Designing a nanobody against the OCT domain of Obg

The target is the OCT domain of the GTPase Obg from Leifsonia xyli subsp. xyli: PKTVDDSGFVVKVEGGSEGPVYRVLGAKPERWVAQTDFQNDEAIGYLAARLAKLGVEDQLVRVGAVAGSTVVIGRENGVVFDWEP

Starting nanobody, numbered sequentially along its chain: EVQVVESGGGLVQPGGSLRLSCAASGFPFPFSRYILAWYRQAPGNQHERVAIILTDGSTKYPDSVKGRFTISRDNAKNTGYLQMNSLKSEDTAVYYCARIVLGRWGPGDYDYWGQGTQVTVSS

All structures and outcomes here are computed predictions, not measurements.

1. Q: Binder Pro28 touches target Glu18, Arg33 hydrogen-bonds to target Gly78 and Val80, and Leu102 nestles among target Leu47, Leu51, Phe81 and Trp83. Would Pro28 to Thr, Arg33 to Ala and Leu102 to Ala leave binding unaffected? A: No, predicted binding drops, so the starting design remains the parent, the best so far. No reliable pose emerges, but the shortened side chains plausibly give up contacts.

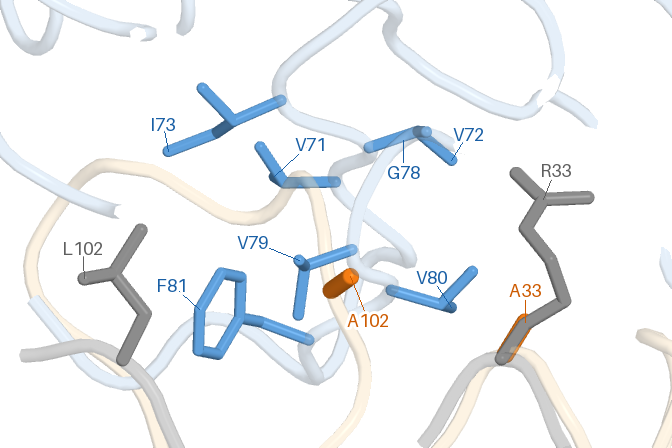
Leu102 to Ala and Arg33 to Ala (old side chains gray, new orange), overlaid on the parent's pose near target Gly78, Val80 and Phe81 (blue). Here and below, any dashes link polar atoms that lie close in one sampled model; only those that persist from model to model count as bonds in the text.

2. Q: Binder Lys60 forms a salt bridge with target Asp37, while Arg33 and Leu102 hold the strand around target Phe81. Should Arg33 to Leu, Lys60 to Gly and Leu102 to Tyr go into affinity maturation? A: No; they are predicted to undermine binding. The pose is uncertain, though losing the salt bridge may contribute.

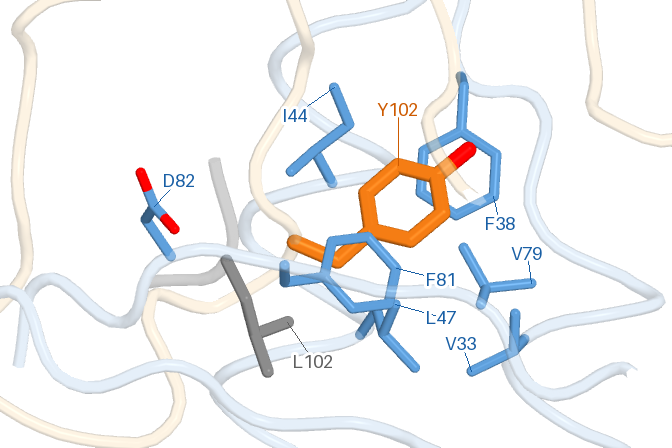
Leu102 to Tyr, overlaid on the parent's pose near target Leu47 and Phe81.

3. Q: Binder Arg33 bonds to the backbone of target Gly78; Asp56 has no steady target contact. Will the target be bound less tightly after Arg33 to Glu and Asp56 to Asn? A: Yes, less tightly in the prediction, with no dependable pose. One possible reason is that glutamate's side chain cannot donate arginine's hydrogen bond.

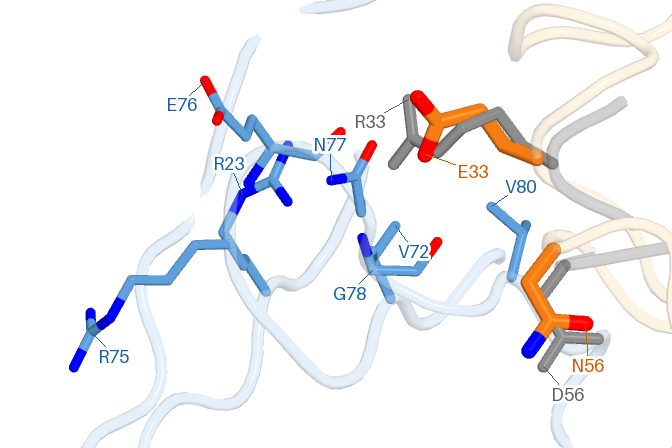
Arg33 to Glu and Asp56 to Asn, with target Arg23, Glu76 and Gly78.

4. Q: Binder Phe29 rests on target Val21, Val72 and Val80, and Leu102 on the nonpolar patch around target Phe81. Do Phe29 to Met and Leu102 to Lys weaken or strengthen the grip? A: They weaken the modelled grip. The new contacts are unresolved, but a charge in that patch is probably costly.

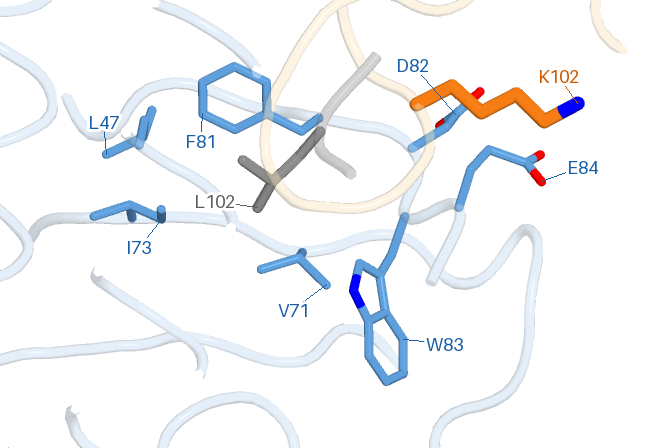
Leu102 to Lys, overlaid on the parent's pose near target Phe81 and Trp83.

5. Q: Binder Arg33, Val101 and Leu102 touch target Val80, Glu84 and Phe81, respectively. Do Arg33 to Glu, Val101 to Ser and Leu102 to Ile make a better, worse or equivalent binder? A: A worse one, by prediction, with no trustworthy pose. Binder Glu33 recurs from variant 3, so the isoleucine need not be responsible.

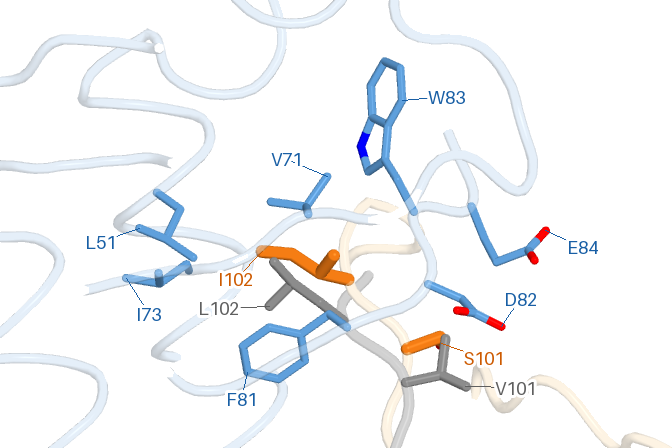
Leu102 to Ile and Val101 to Ser, with target Phe81, Trp83 and Glu84.

6. Q: Binder Tyr34 lies against target Val80, Lys60 pairs with target Asp37, and Tyr61 grazes target Gln39. If Tyr34 to His, Lys60 to Arg and Tyr61 to Ser were the only differences from the parent, would binding remain the same? A: No, it is expected to decrease. Without a settled pose, contacts cannot explain why.

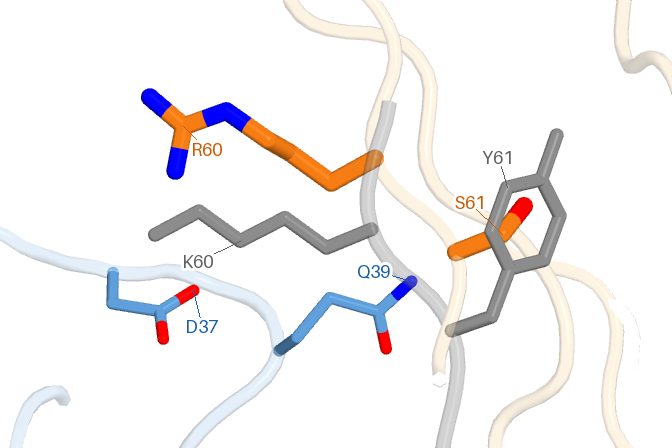
Lys60 to Arg and Tyr61 to Ser, with target Asp37 and Gln39.

7. Q: Binder Ile100 contacts target Phe38 and Phe81, Gly103 brushes target Ala48 and Glu84, and Tyr112 meets target Asp82 and Glu84. Would Ile100 to Leu, Gly103 to Leu and Tyr112 to His leave binding unaffected? A: No, computed binding falls. The placement is unclear; altered branching or the lost glycine might distort the binder's CDR3 loop.

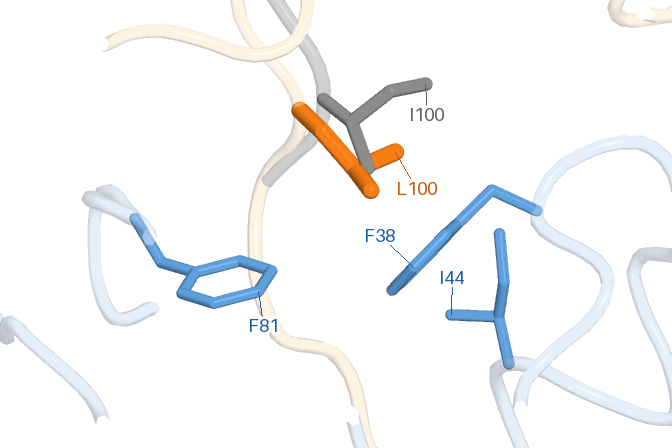
Ile100 to Leu, with target Phe38, Ile44 and Phe81.

8. Q: Binder Phe29 covers the target's valine cluster, and Leu102 the patch around target Phe81. Should Phe29 to Ser and Leu102 to Ala be carried forward? A: No; they lower predicted binding. No convincing pose results, but both changes remove nonpolar bulk, a likely cause.

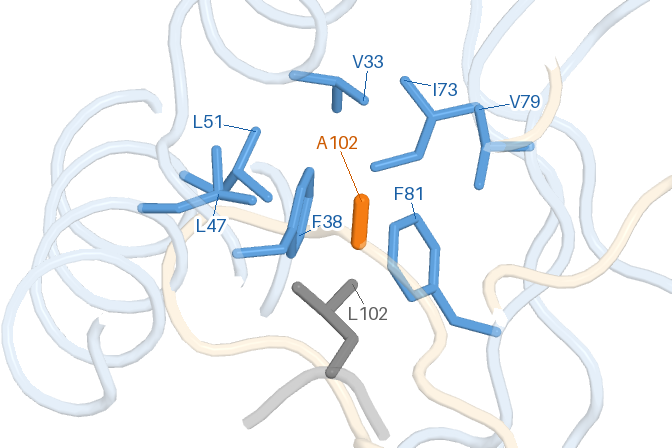
Leu102 to Ala, overlaid on the parent's pose near target Leu47, Leu51 and Phe81.

9. Q: Binder Phe29 and Arg33 both touch target Val80, and Leu102 touches target Phe81. Will the target be held less tightly after Phe29 to Ser, Arg33 to Ala and Leu102 to Ala? A: Yes, the predicted hold is looser. The pose is again doubtful, and the changes shared with variant 8 may suffice to explain the loss.

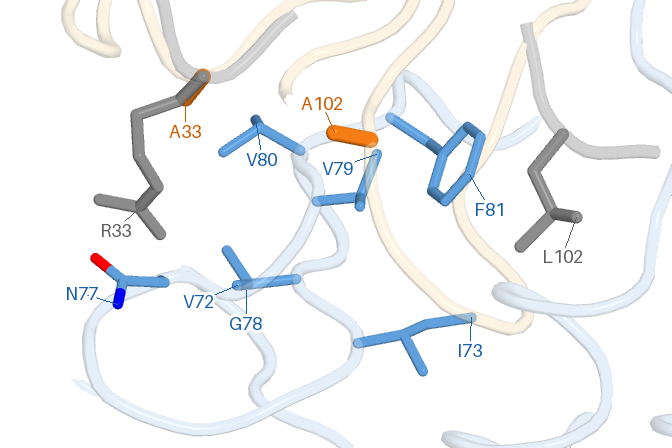
Leu102 to Ala and Arg33 to Ala, overlaid on the parent's pose near target Val80 and Phe81.

10. Q: Binder Tyr34 leans on target Val80, and Leu102 on target Phe81. Do Tyr34 to Lys and Leu102 to His weaken or strengthen the grip? A: They weaken the computed grip. The geometry is uncertain, but these more polar side chains presumably suit nonpolar partners poorly.

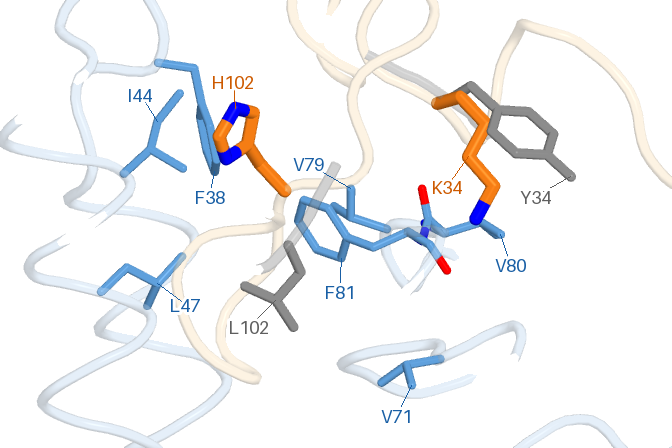
Leu102 to His and Tyr34 to Lys, overlaid on the parent's pose near target Val80 and Phe81.

11. Q: Binder Phe29 covers target valines, Arg99 forms a salt bridge with target Asp82, and Tyr112 hydrogen-bonds to target Glu84. Are Phe29 to Glu, Arg99 to Tyr and Tyr112 to Lys together better, worse or equivalent? A: Worse for predicted binding, with no reliable placement. A charge facing the valines and a lost salt bridge could both matter.

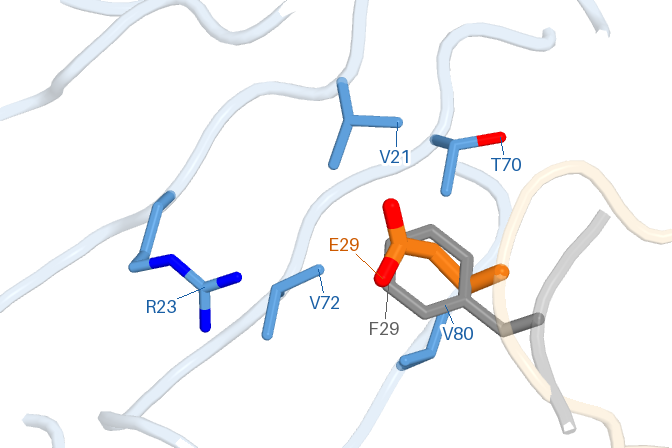
Phe29 to Glu, with target Val21, Val72 and Val80.

12. Q: Binder Tyr61 skims target Gln39, and Tyr112 rests on target Asp82 and Glu84. With only Tyr61 to Leu and Tyr112 to His, would binding remain the same? A: Yes, it is predicted to be about the same, and the parent stays. Binder Leu61 still skims target Gln39, and His112 loses the packing but keeps a hydrogen bond to target Glu84. This suggests that variant 7 suffers from its changes at 100 or 103.

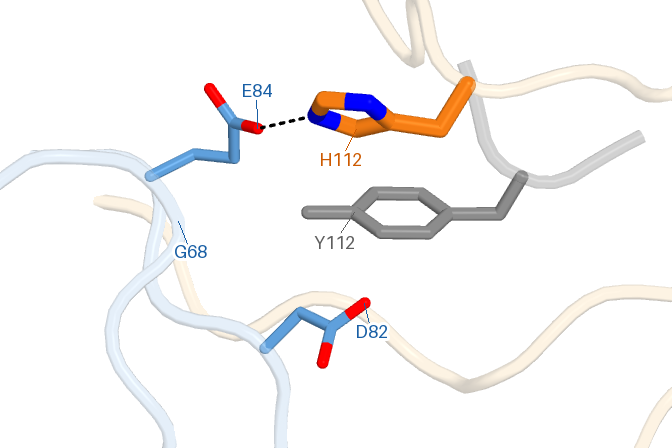
Tyr112 to His, with target Asp82 and Glu84.

13. Q: Binder Val101 touches target Glu84, and Leu102 pairs its backbone with target Asp82 and Glu84. Will the target be bound less tightly after Val101 to Pro and Leu102 to Ala? A: Yes, less tightly as modelled. No clear pose forms; proline may disturb the backbone pairing while alanine sacrifices packing.

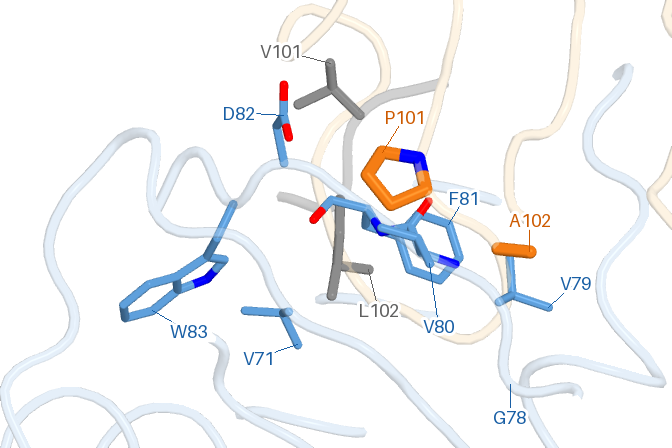
Leu102 to Ala and Val101 to Pro, overlaid on the parent's pose near target Phe81, Asp82 and Trp83.

14. Q: Binder Arg33 bonds to target Gly78 and Val80, and Ile52 contacts target Phe38 and Gln39. Should Arg33 to Lys and Ile52 to Val go into affinity maturation? A: Yes; they boost predicted binding, and this variant becomes the parent. Binder Lys33 keeps target Val80 but trades Gly78 for the backbone of target Glu76, while binder Val52 keeps the same partners. Either change might improve the fit.

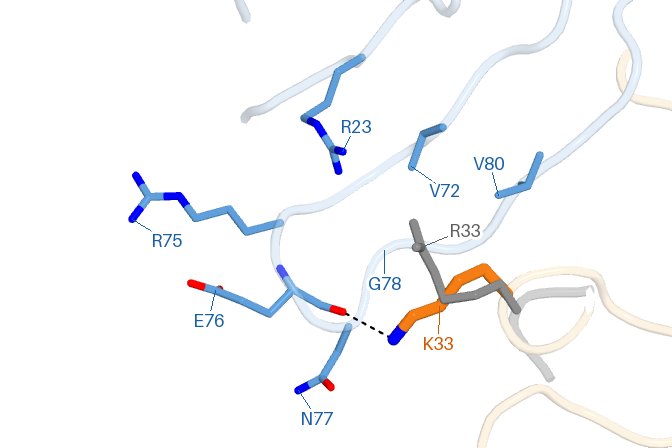
Arg33 to Lys, with target Glu76, Gly78 and Val80.

15. Q: Binder Tyr61 grazes target Gln39, and Leu102 now touches target Leu47, Ala48, Leu51 and Phe81. Will the hold be looser after Tyr61 to Asn and Leu102 to Tyr? A: Yes, far looser by prediction. The pose is unresolved, but tyrosine may fit poorly in a site that suits leucine's shape.

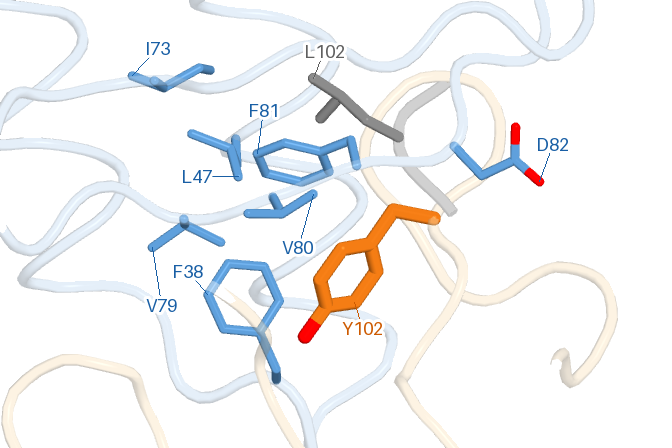
Leu102 to Tyr, with target Phe38, Leu47 and Phe81.

16. Q: Binder Lys33 bonds to target Glu76 and Val80, Leu54 touches target Phe38, and Ile100 meets target Phe38, Ile44 and Phe81. Do Lys33 to Arg, Leu54 to Ser and Ile100 to Phe weaken or strengthen the grip? A: They greatly strengthen the predicted grip, giving a new parent. Binder Arg33 reaches the backbones of both target Glu76 and Gly78, despite the like charge of target Arg23 nearby. Binder Ser54 has no steady contact, and Phe100 keeps isoleucine's partners. Its ring may fill this aromatic site better, though no change is tested alone.

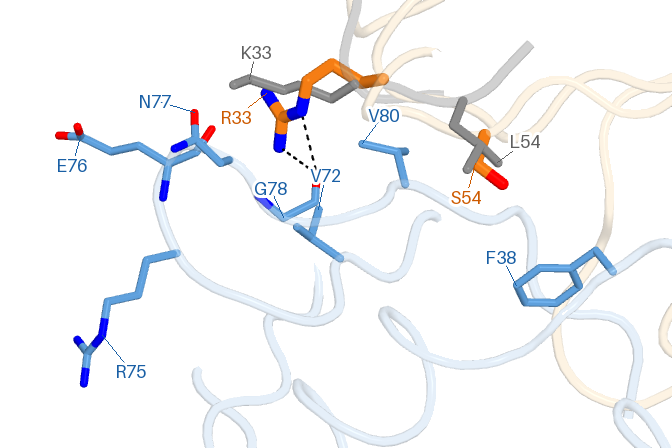
Lys33 to Arg and Leu54 to Ser, with target Phe38, Glu76 and Gly78.

17. Q: Binder Lys60 touches target Asp37 and Gln39, Val101 touches target Asp82 and Glu84, and Leu102 now meets target Glu57, Ile73, Phe81 and Trp83. Do Lys60 to Ser, Val101 to Lys and Leu102 to Met make a better, worse or equivalent binder? A: A far worse one, as computed. Binder Ser60 hydrogen-bonds to target Asp37 and Lys101 gains a salt bridge to target Glu84. However, binder Met102 swaps target Glu57 and Ile73 for Val71, Arg104 loses packing against target Glu84, and Trp105 loses target Ala48 and Leu51. The disturbed packing probably outweighs the new polar bonds.

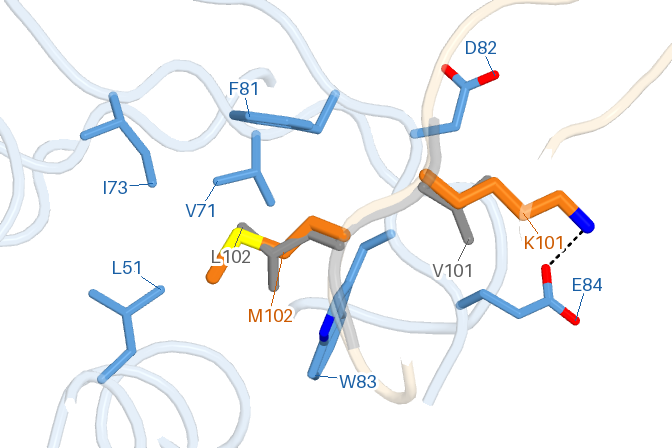
Leu102 to Met and Val101 to Lys, with target Val71, Phe81 and Glu84.

The best design is variant 16, predicted to bind far better than the start. It carries Ile52 to Val, Leu54 to Ser and Ile100 to Phe, with Arg33 restored: EVQVVESGGGLVQPGGSLRLSCAASGFPFPFSRYILAWYRQAPGNQHERVAVISTDGSTKYPDSVKGRFTISRDNAKNTGYLQMNSLKSEDTAVYYCARFVLGRWGPGDYDYWGQGTQVTVSS

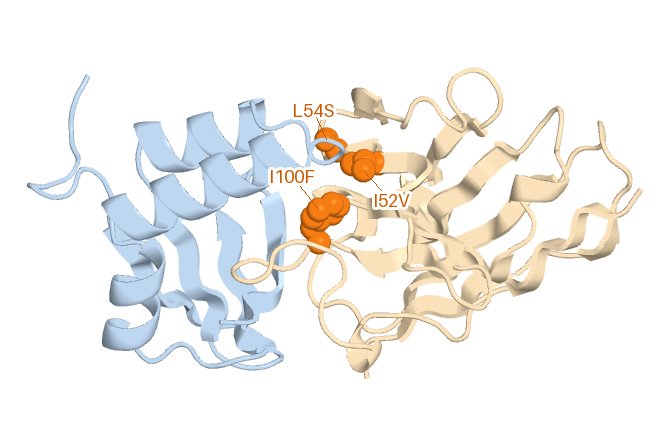
The final complex, target pale blue and binder pale orange, with side chains that differ from the start as orange spheres.

The predictions favor a binder that pairs with the backbone of target Val80, Asp82 and Glu84, through binder positions 33, 102 and 104, and covers the nonpolar surface alongside. Binder Phe29 lies on the target's valines, while binder Ile35, Phe100, Leu102 and Trp105 gather around target Phe81. Among polar contacts, the favored designs keep a long hydrogen-bond donor, Arg or Lys, at binder position 33, and salt bridges from binder Arg49 and Arg99 to target Asp41 and Asp82. Smaller side chains are accommodated at binder positions 52 and 54.

The predictions argue against Glu at binder position 33, replacing Phe29, and trading packing for extra polar bonds. Every variant replacing binder Leu102 fares worse, even with Ile or Met, so leucine is the safest choice there, although each of those variants carries other changes too.